# Designing a minibinder for a Roseivivax DUF6455 protein

A tryptophan, set among arginines and small nonpolar residues, is the landmark of a mostly helical site on the target, a DUF6455 domain-containing protein from Roseivivax.

Target sequence: MRPQPLGDPRRHLMRVRRMAKAIGADPAAARNSGVIEHAEWAEIVTRCRSCGAPERCDDWLDAHEESPDAMPGCLNARILEKLKP

Starting minibinder, 93 residues: GEEFAEEFEELDASDFEDLDDLMAMITIAIKELQEFANDPGLSPSLKRRAVRIYKRLVAIYYELKSNNGNSEITPEELETIFDFEELISKLAQ

Here is the predicted structure of the unmutated complex.
């Protein structure tokens, strides 16, 4: 029996980018300073793809251009917090 | 098909202008295509398609990595990423 398929990679990449922007995390700055590498960014996107609530995430992101915290239940909330300047 | 062309026109290359986002997509695709190529539940034709796209993406990955962020993805290279997305869309049906 095959495992359940992960969500669409491009859509989840965009969701992670939007979530980072909303909470003030800066993945590009983190990569430039050596805090994360390309493979770690890919792991963050893959973790987002396992989220069971992508539509709720989209609605939340539409409603929160800025927020001090990630959406409740976001699987990447802790790692994205570490990517704040 | 032409139905997919409209969708791709809305999601242009600007989604991948950041090299790190592009490398992440390629890394994800390579890992999934390896899994598909080894999945006994997939047809041989789907496995061959997965292997073909995998080989192209590996070549693209090393080319981009060796240039250390000084290269831009070509339209042909971007099309290979779209080929991966089309394959996973068909597998999700």
């Amino acid at each position: 029996m095959r495992p359940q398929p992960l969500g669409d990679p491009r859509r989840h990449l965009m969701r992670v980018r939007r979530m980072a922007k909303a909470i003030g995390a800066d993945p590009a700055a983190a990569r430039n300073s050596g805090v994360i590498e390309h493979a770690e960014w890919a792991e963050i996107v893959t973790r987002c793809r396992s989220c069971g609530a992508p539509e709720r995430c989209d609605d939340w992101l539409d409603a929160h251009e800025e927020s001090p915290d990630a959406m409740p239940g976001c699987l990447n909330a802790r790692i994205l917090e570490k990517l704040k300047p | 098909g032409e139905e997919f062309a409209e969708e791709f026109e809305e999601l242009d290359a600007s989604d991948f202008e950041d090299l790190d986002d592009l490398m992440a997509m390629i890394t994800i695709a390579i890992k999934e295509l390896q899994e598909f190529a080894n999945d006994p539940g997939l047809s041989p034709s789907l496995k061959r398609r997965a292997v073909r796209i995998y080989k192209r993406l590996v070549a693209i990955y090393y080319e981009l990595k060796s240039n250390n962020g000084n290269s831009e993805i070509t339209p042909e290279e971007l099309e290979t990423i779209f080929d991966f997305e089309e394959l996973i869309s068909k597998l999700a049906q």

All structures and binding effects here are predicted by computer, not measured. Each candidate mutates the baseline, the best binder so far, and is compared with it.

## D12F+S89R

Problem: The starting binder has no reliable placement on the target. What happens when its Asp12 (helix 1) becomes phenylalanine and Ser89 (helix 4) arginine?

Solution: The modelled interaction gets stronger, and this candidate becomes the baseline. Neither new residue consistently touches the target, so contacts do not explain the gain.

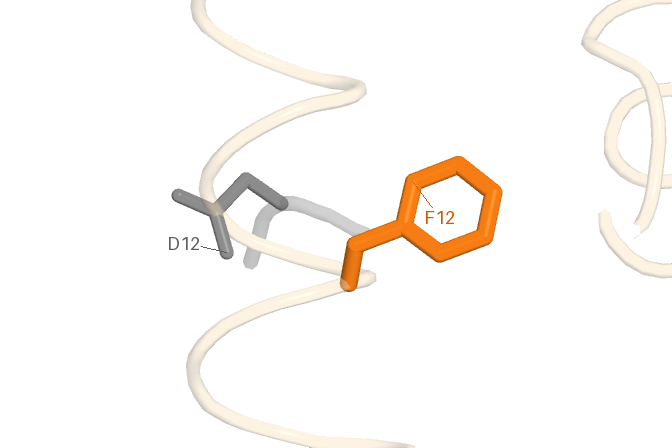
D12F, with the old binder overlaid on the new pose: old side chain gray, new orange, and target residues (blue elsewhere) too distant to draw. These views use one predicted model apiece and draw its polar contacts as dashes; the text follows the consensus of the predictions, so the two can differ.

## A24G

Problem: Binder Ala24, in helix 2, rests against target Trp41 and Ala42. What does removing its methyl group do?

Solution: It is predicted to weaken binding greatly, and alanine stays. The binder no longer docks reliably, probably because glycine leaves a gap and loosens the helix.

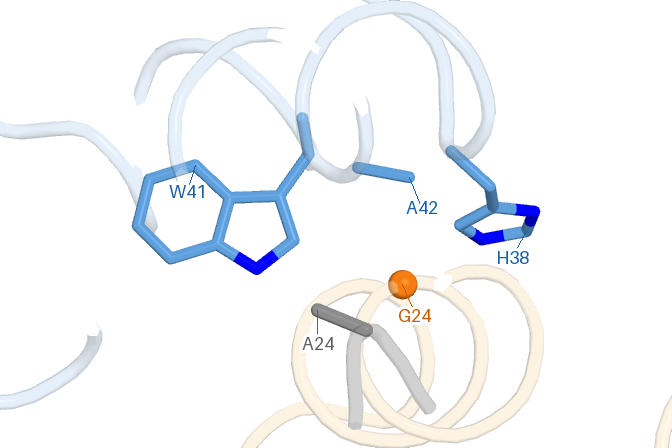
A24G beside target His38, Trp41 and Ala42.

## L11S+T27I+E32D

Problem: In binder helix 2, Thr27 touches target Ala42 and Glu32 forms a salt bridge with target Arg49; Leu11 (helix 1) has no lasting contact. How does replacing all three fare?

Solution: This is a better predicted binder, and all three mutations carry forward. Ile27 reaches target His38, Ala39 and Ala42, Asp32 keeps the bridge, and Ser11 remains uninvolved. Broader nonpolar packing may help, though no mutation is isolated.

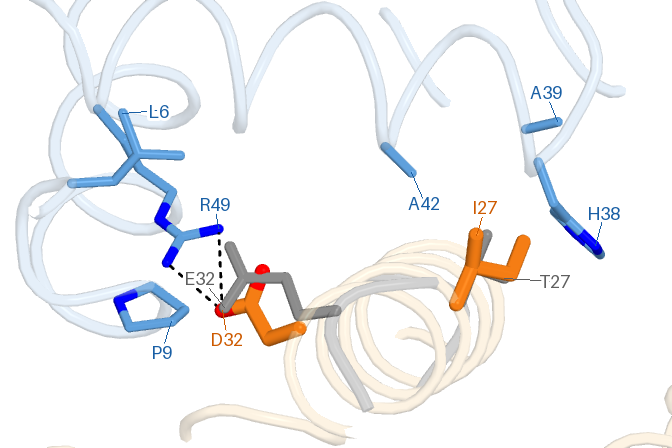
T27I and E32D with target residues including His38, Ala39, Ala42 and Arg49.

## D21Q+D32P

Problem: Binder Asp21 (helix 2) touches target Leu13, pairs with Arg17 and hydrogen-bonds to Trp41, while binder Asp32 pairs with target Arg49. What if both acids go?

Solution: Predicted binding weakens sharply, so the baseline stands. No dependable placement remains. Lost charge pairing and a proline disturbing helix 2 could each contribute.

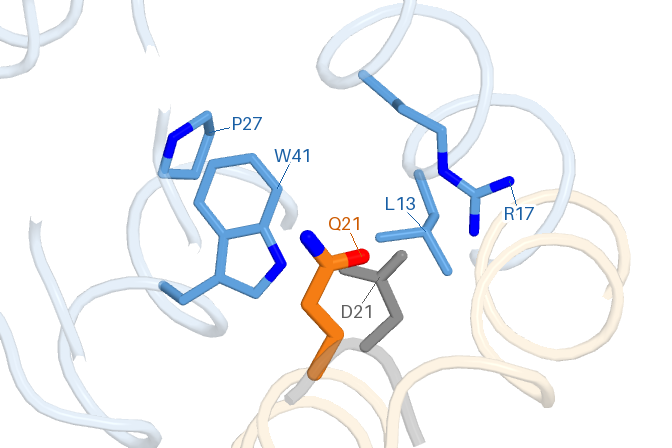
D21Q overlaid on the earlier pose, near target Leu13, Arg17, Pro27 and Trp41.

## A59P

Problem: Binder Ala59, in helix 3, makes no consistent target contact. What does proline do here?

Solution: It is predicted to strengthen binding and joins the baseline. Pro59 stays off the interface, but binder Met25 gains contact with target Leu13, suggesting an indirect shift in helix packing.

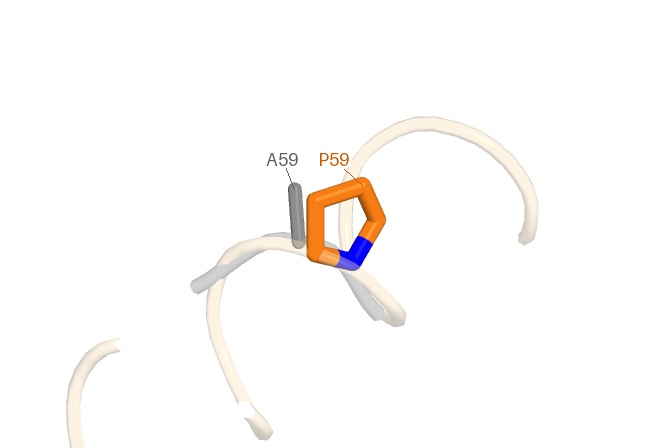
A59P, with no target residue close enough to draw.

## Q34R

Problem: Binder Gln34 sits in helix 2 without a regular target partner. Does a positive charge matter there?

Solution: Predicted binding is essentially unchanged, and glutamine stays. Arg34 finds no partner either, which probably explains the indifference.

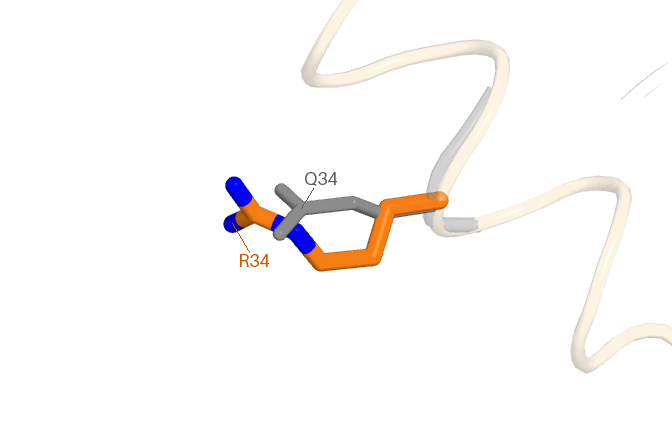
Q34R, with no target residue in range.

## M23L+M25D

Problem: In helix 2, binder Met23 lies against target His38, and Met25 against target Pro9, Arg10 and Leu13. How do leucine and aspartate compare?

Solution: The candidate is a far poorer predicted binder and is dropped. Its placement becomes uncertain. Putting a charge beside target Pro9 and Leu13 is a plausible cost, but M23L may share the blame.

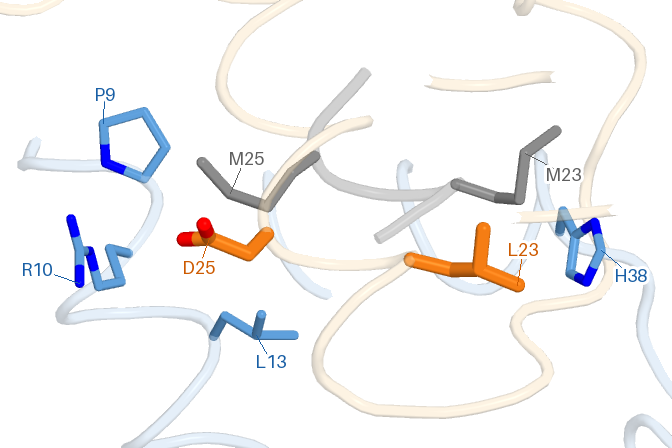
M23L and M25D overlaid on the earlier pose, with target Pro9, Arg10, Leu13 and His38.

## M25F+K31N+S71F

Problem: Binder Met25 covers target Pro9, Arg10 and Leu13, whereas binder Lys31 (helix 2) and Ser71 (a loop) lack stable contacts. What comes of mutating them together?

Solution: The modelled interaction strengthens, giving a new baseline. Phe25 touches target Pro9 and Arg10, binder Asp15 gains a backbone hydrogen bond to target Arg17, and the other two positions remain unengaged. An aromatic ring may suit proline's nonpolar face, though its contribution is not isolated.

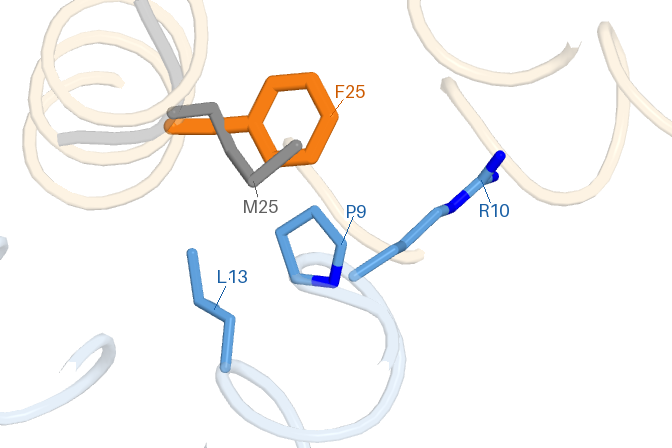
M25F beside target Pro9, Arg10 and Leu13.

## E35D+D39E

Problem: Binder Glu35 (helix 2) has no steady partner, while loop residue Asp39 forms a salt bridge with target Arg2. What if the acids trade lengths?

Solution: Predicted binding holds level, and neither mutation is kept. Neither new residue engages the target, so the lost bridge seems to matter little.

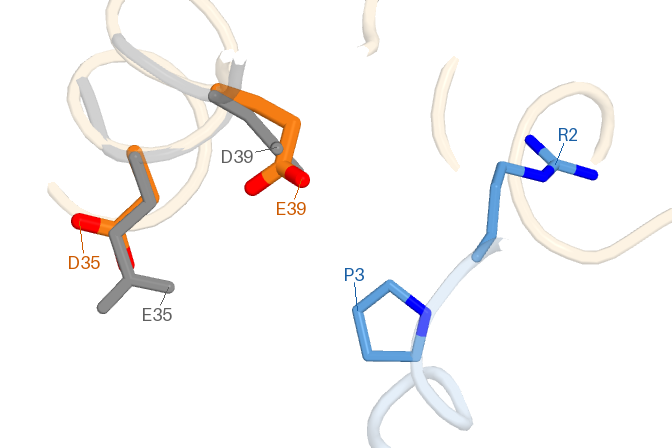
E35D and D39E with target Arg2 and Pro3.

## S14R

Problem: Binder Ser14, in helix 1, grazes target Arg17. How does arginine fare in its place?

Solution: The modelled interaction is about as strong as before, and serine stays. Arg14 makes no lasting contact, suggesting the original touch is dispensable.

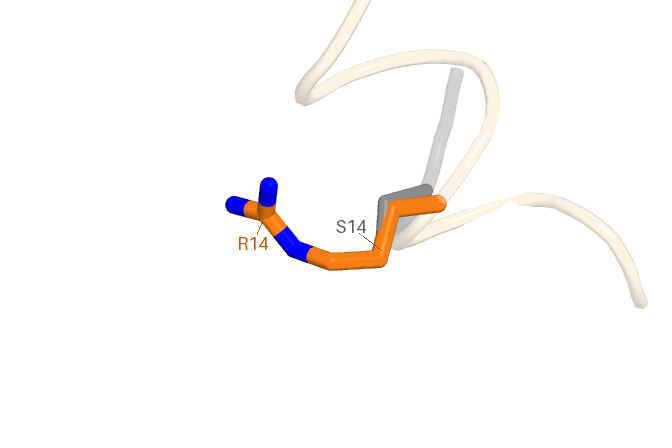
S14R, with no target residue near enough to show.

## D32W+F36Y

Problem: Binder Asp32 pairs with target Arg49, while Phe36, further along binder helix 2, has no consistent contact. What do tryptophan and tyrosine bring?

Solution: They are predicted to weaken binding severely and are discarded. Trp32 only brushes target Arg49, Tyr36 finds no partner, and binder Phe84 loses target Pro9. The missing salt bridge is a likely cause.

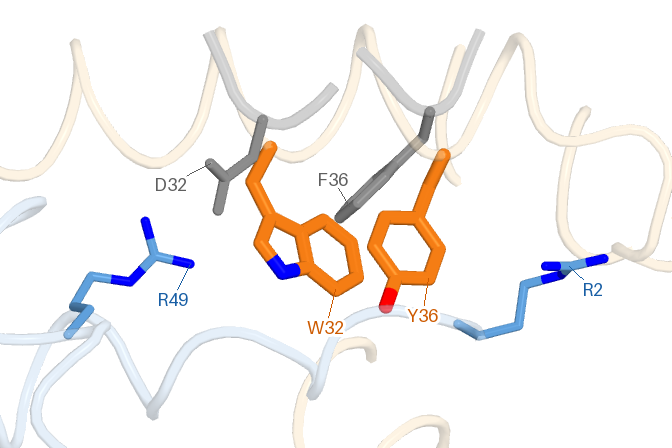
D32W and F36Y with target Arg2 and Arg49.

## A24L+I27M

Problem: Binder Ala24 meets target Trp41 and Ala42, and binder Ile27 meets target His38 and Ala42. What happens with longer side chains?

Solution: The modelled interaction gets much weaker, so the baseline holds. Leu24 adds target Leu13, Met27 adds target Ala39, and packing grows elsewhere. However, binder Asp20 loses its packing and hydrogen bond with target His38, and binder Asp21 its hydrogen bond to target Trp41. Extra bulk may pry these polar pairs apart.

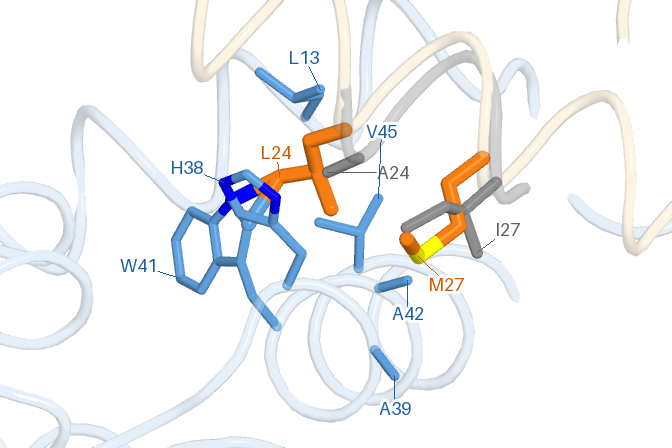
A24L and I27M among target Leu13, His38, Ala39, Trp41, Ala42 and Val45.

## F12H+F25W+E35R

Problem: Binder Phe12 now leans on target Arg10, Phe25 covers target Pro9 and Arg10, and binder Glu35 is unpaired. How does changing both rings and reversing the charge play out?

Solution: The result is a much poorer predicted binder and is set aside. His12 only skims target Arg10, Trp25 keeps both partners, and Arg35 approaches target Arg49. Charge repulsion and reduced packing may both contribute.

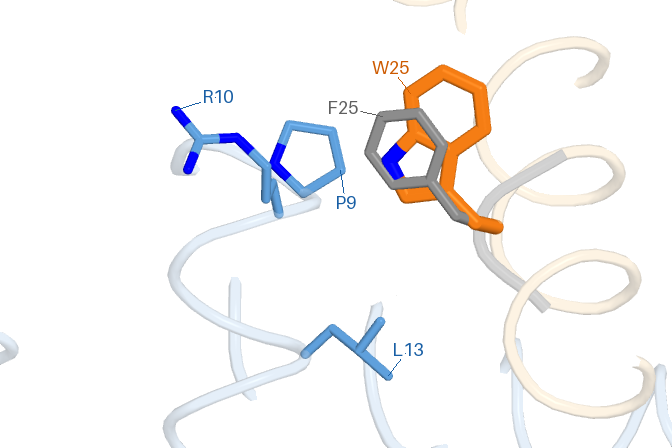
F25W beside target Pro9, Arg10 and Leu13.

## F36Y

Problem: Binder Phe36 has no regular target contact. What does tyrosine do alone?

Solution: Predicted binding scarcely moves, and phenylalanine stays. Tyr36 remains unengaged, although binder Asp39 loses its bridge to target Arg2. This points to D32W as the damaging half of D32W+F36Y.

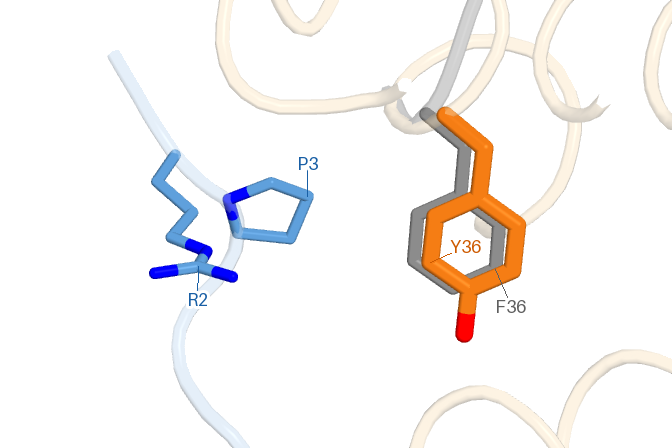
F36Y with target Arg2 and Pro3.

## G41S+I88A+L91I

Problem: In binder helix 4, Ile88 rests on target Pro9 and Leu91 grazes target Pro5; binder Gly41, in a loop, has no steady partner. What follows from changing all three?

Solution: Binding is predicted to weaken, and none is kept. No new residue holds a target contact. Alanine is probably too short to cover target Pro9, though the other mutations may matter.

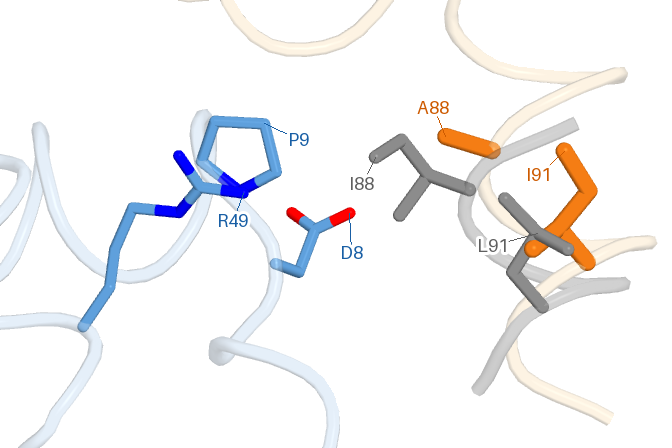
I88A and L91I with target Asp8, Pro9 and Arg49.

## N68L

Problem: Binder Asn68 lies in a loop with no persistent target contact. What does leucine change?

Solution: It makes a better predicted binder and is kept. Leu68 lightly touches target His38, perhaps extending the packed surface, though so faint a contact hardly explains the gain.

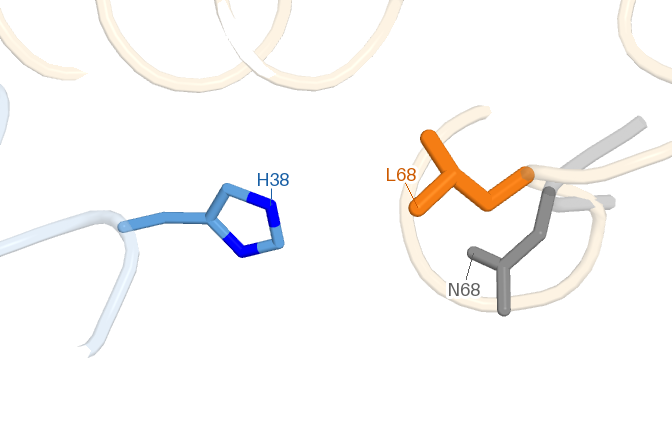
N68L near target His38.

## What this target wants from a binder

The best design carries L11S+D12F+M25F+T27I+K31N+E32D+A59P+N68L+S71F+S89R. It is a far better predicted binder than the start, with a confidently modelled interface.

Final sequence: GEEFAEEFEESFASDFEDLDDLMAFIIIAINDLQEFANDPGLSPSLKRRAVRIYKRLVPIYYELKSNLGNFEITPEELETIFDFEELIRKLAQ

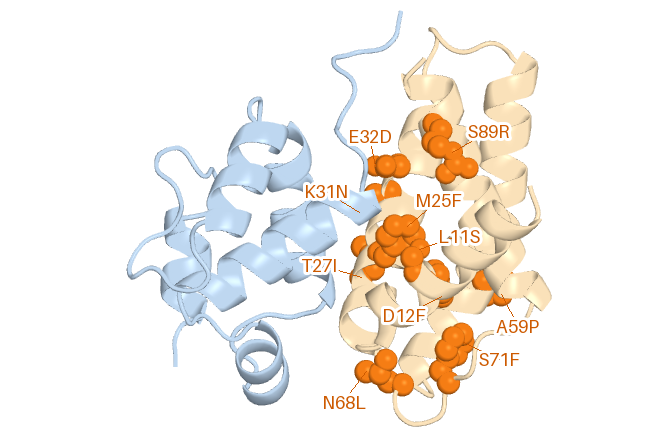
The final complex, target pale blue and binder pale orange, with side chains that differ from the start as orange spheres.

The predictions favor a nonpolar strip along binder helix 2. Ala24 fits against target Trp41 and Ala42, Phe25 against target Pro9 and Arg10, and Met23, Ile27 and Ile28 across target His38, Ala42 and Val45. From the flanking helices, binder Phe8 and Phe16 cover target Arg10, and binder Phe84 covers target Pro9.

Around this strip, they favor binder acids facing target arginines: Asp15 and Glu85 for Arg10, Asp21 for Arg17, Asp18 and Asp20 for Arg31, and Asp32 for Arg49. Binder Asp20 and Asp21 also hydrogen-bond to target His38 and Trp41, respectively. The bridge to target Arg2 appears optional.

The predictions disfavor glycine at binder position 24. Less certainly, because these mutations come in groups, they argue against extra bulk at 24 and 27, losing the acids at 21 and 32, aspartate at 25, a positive charge at 35, and trimming Ile88.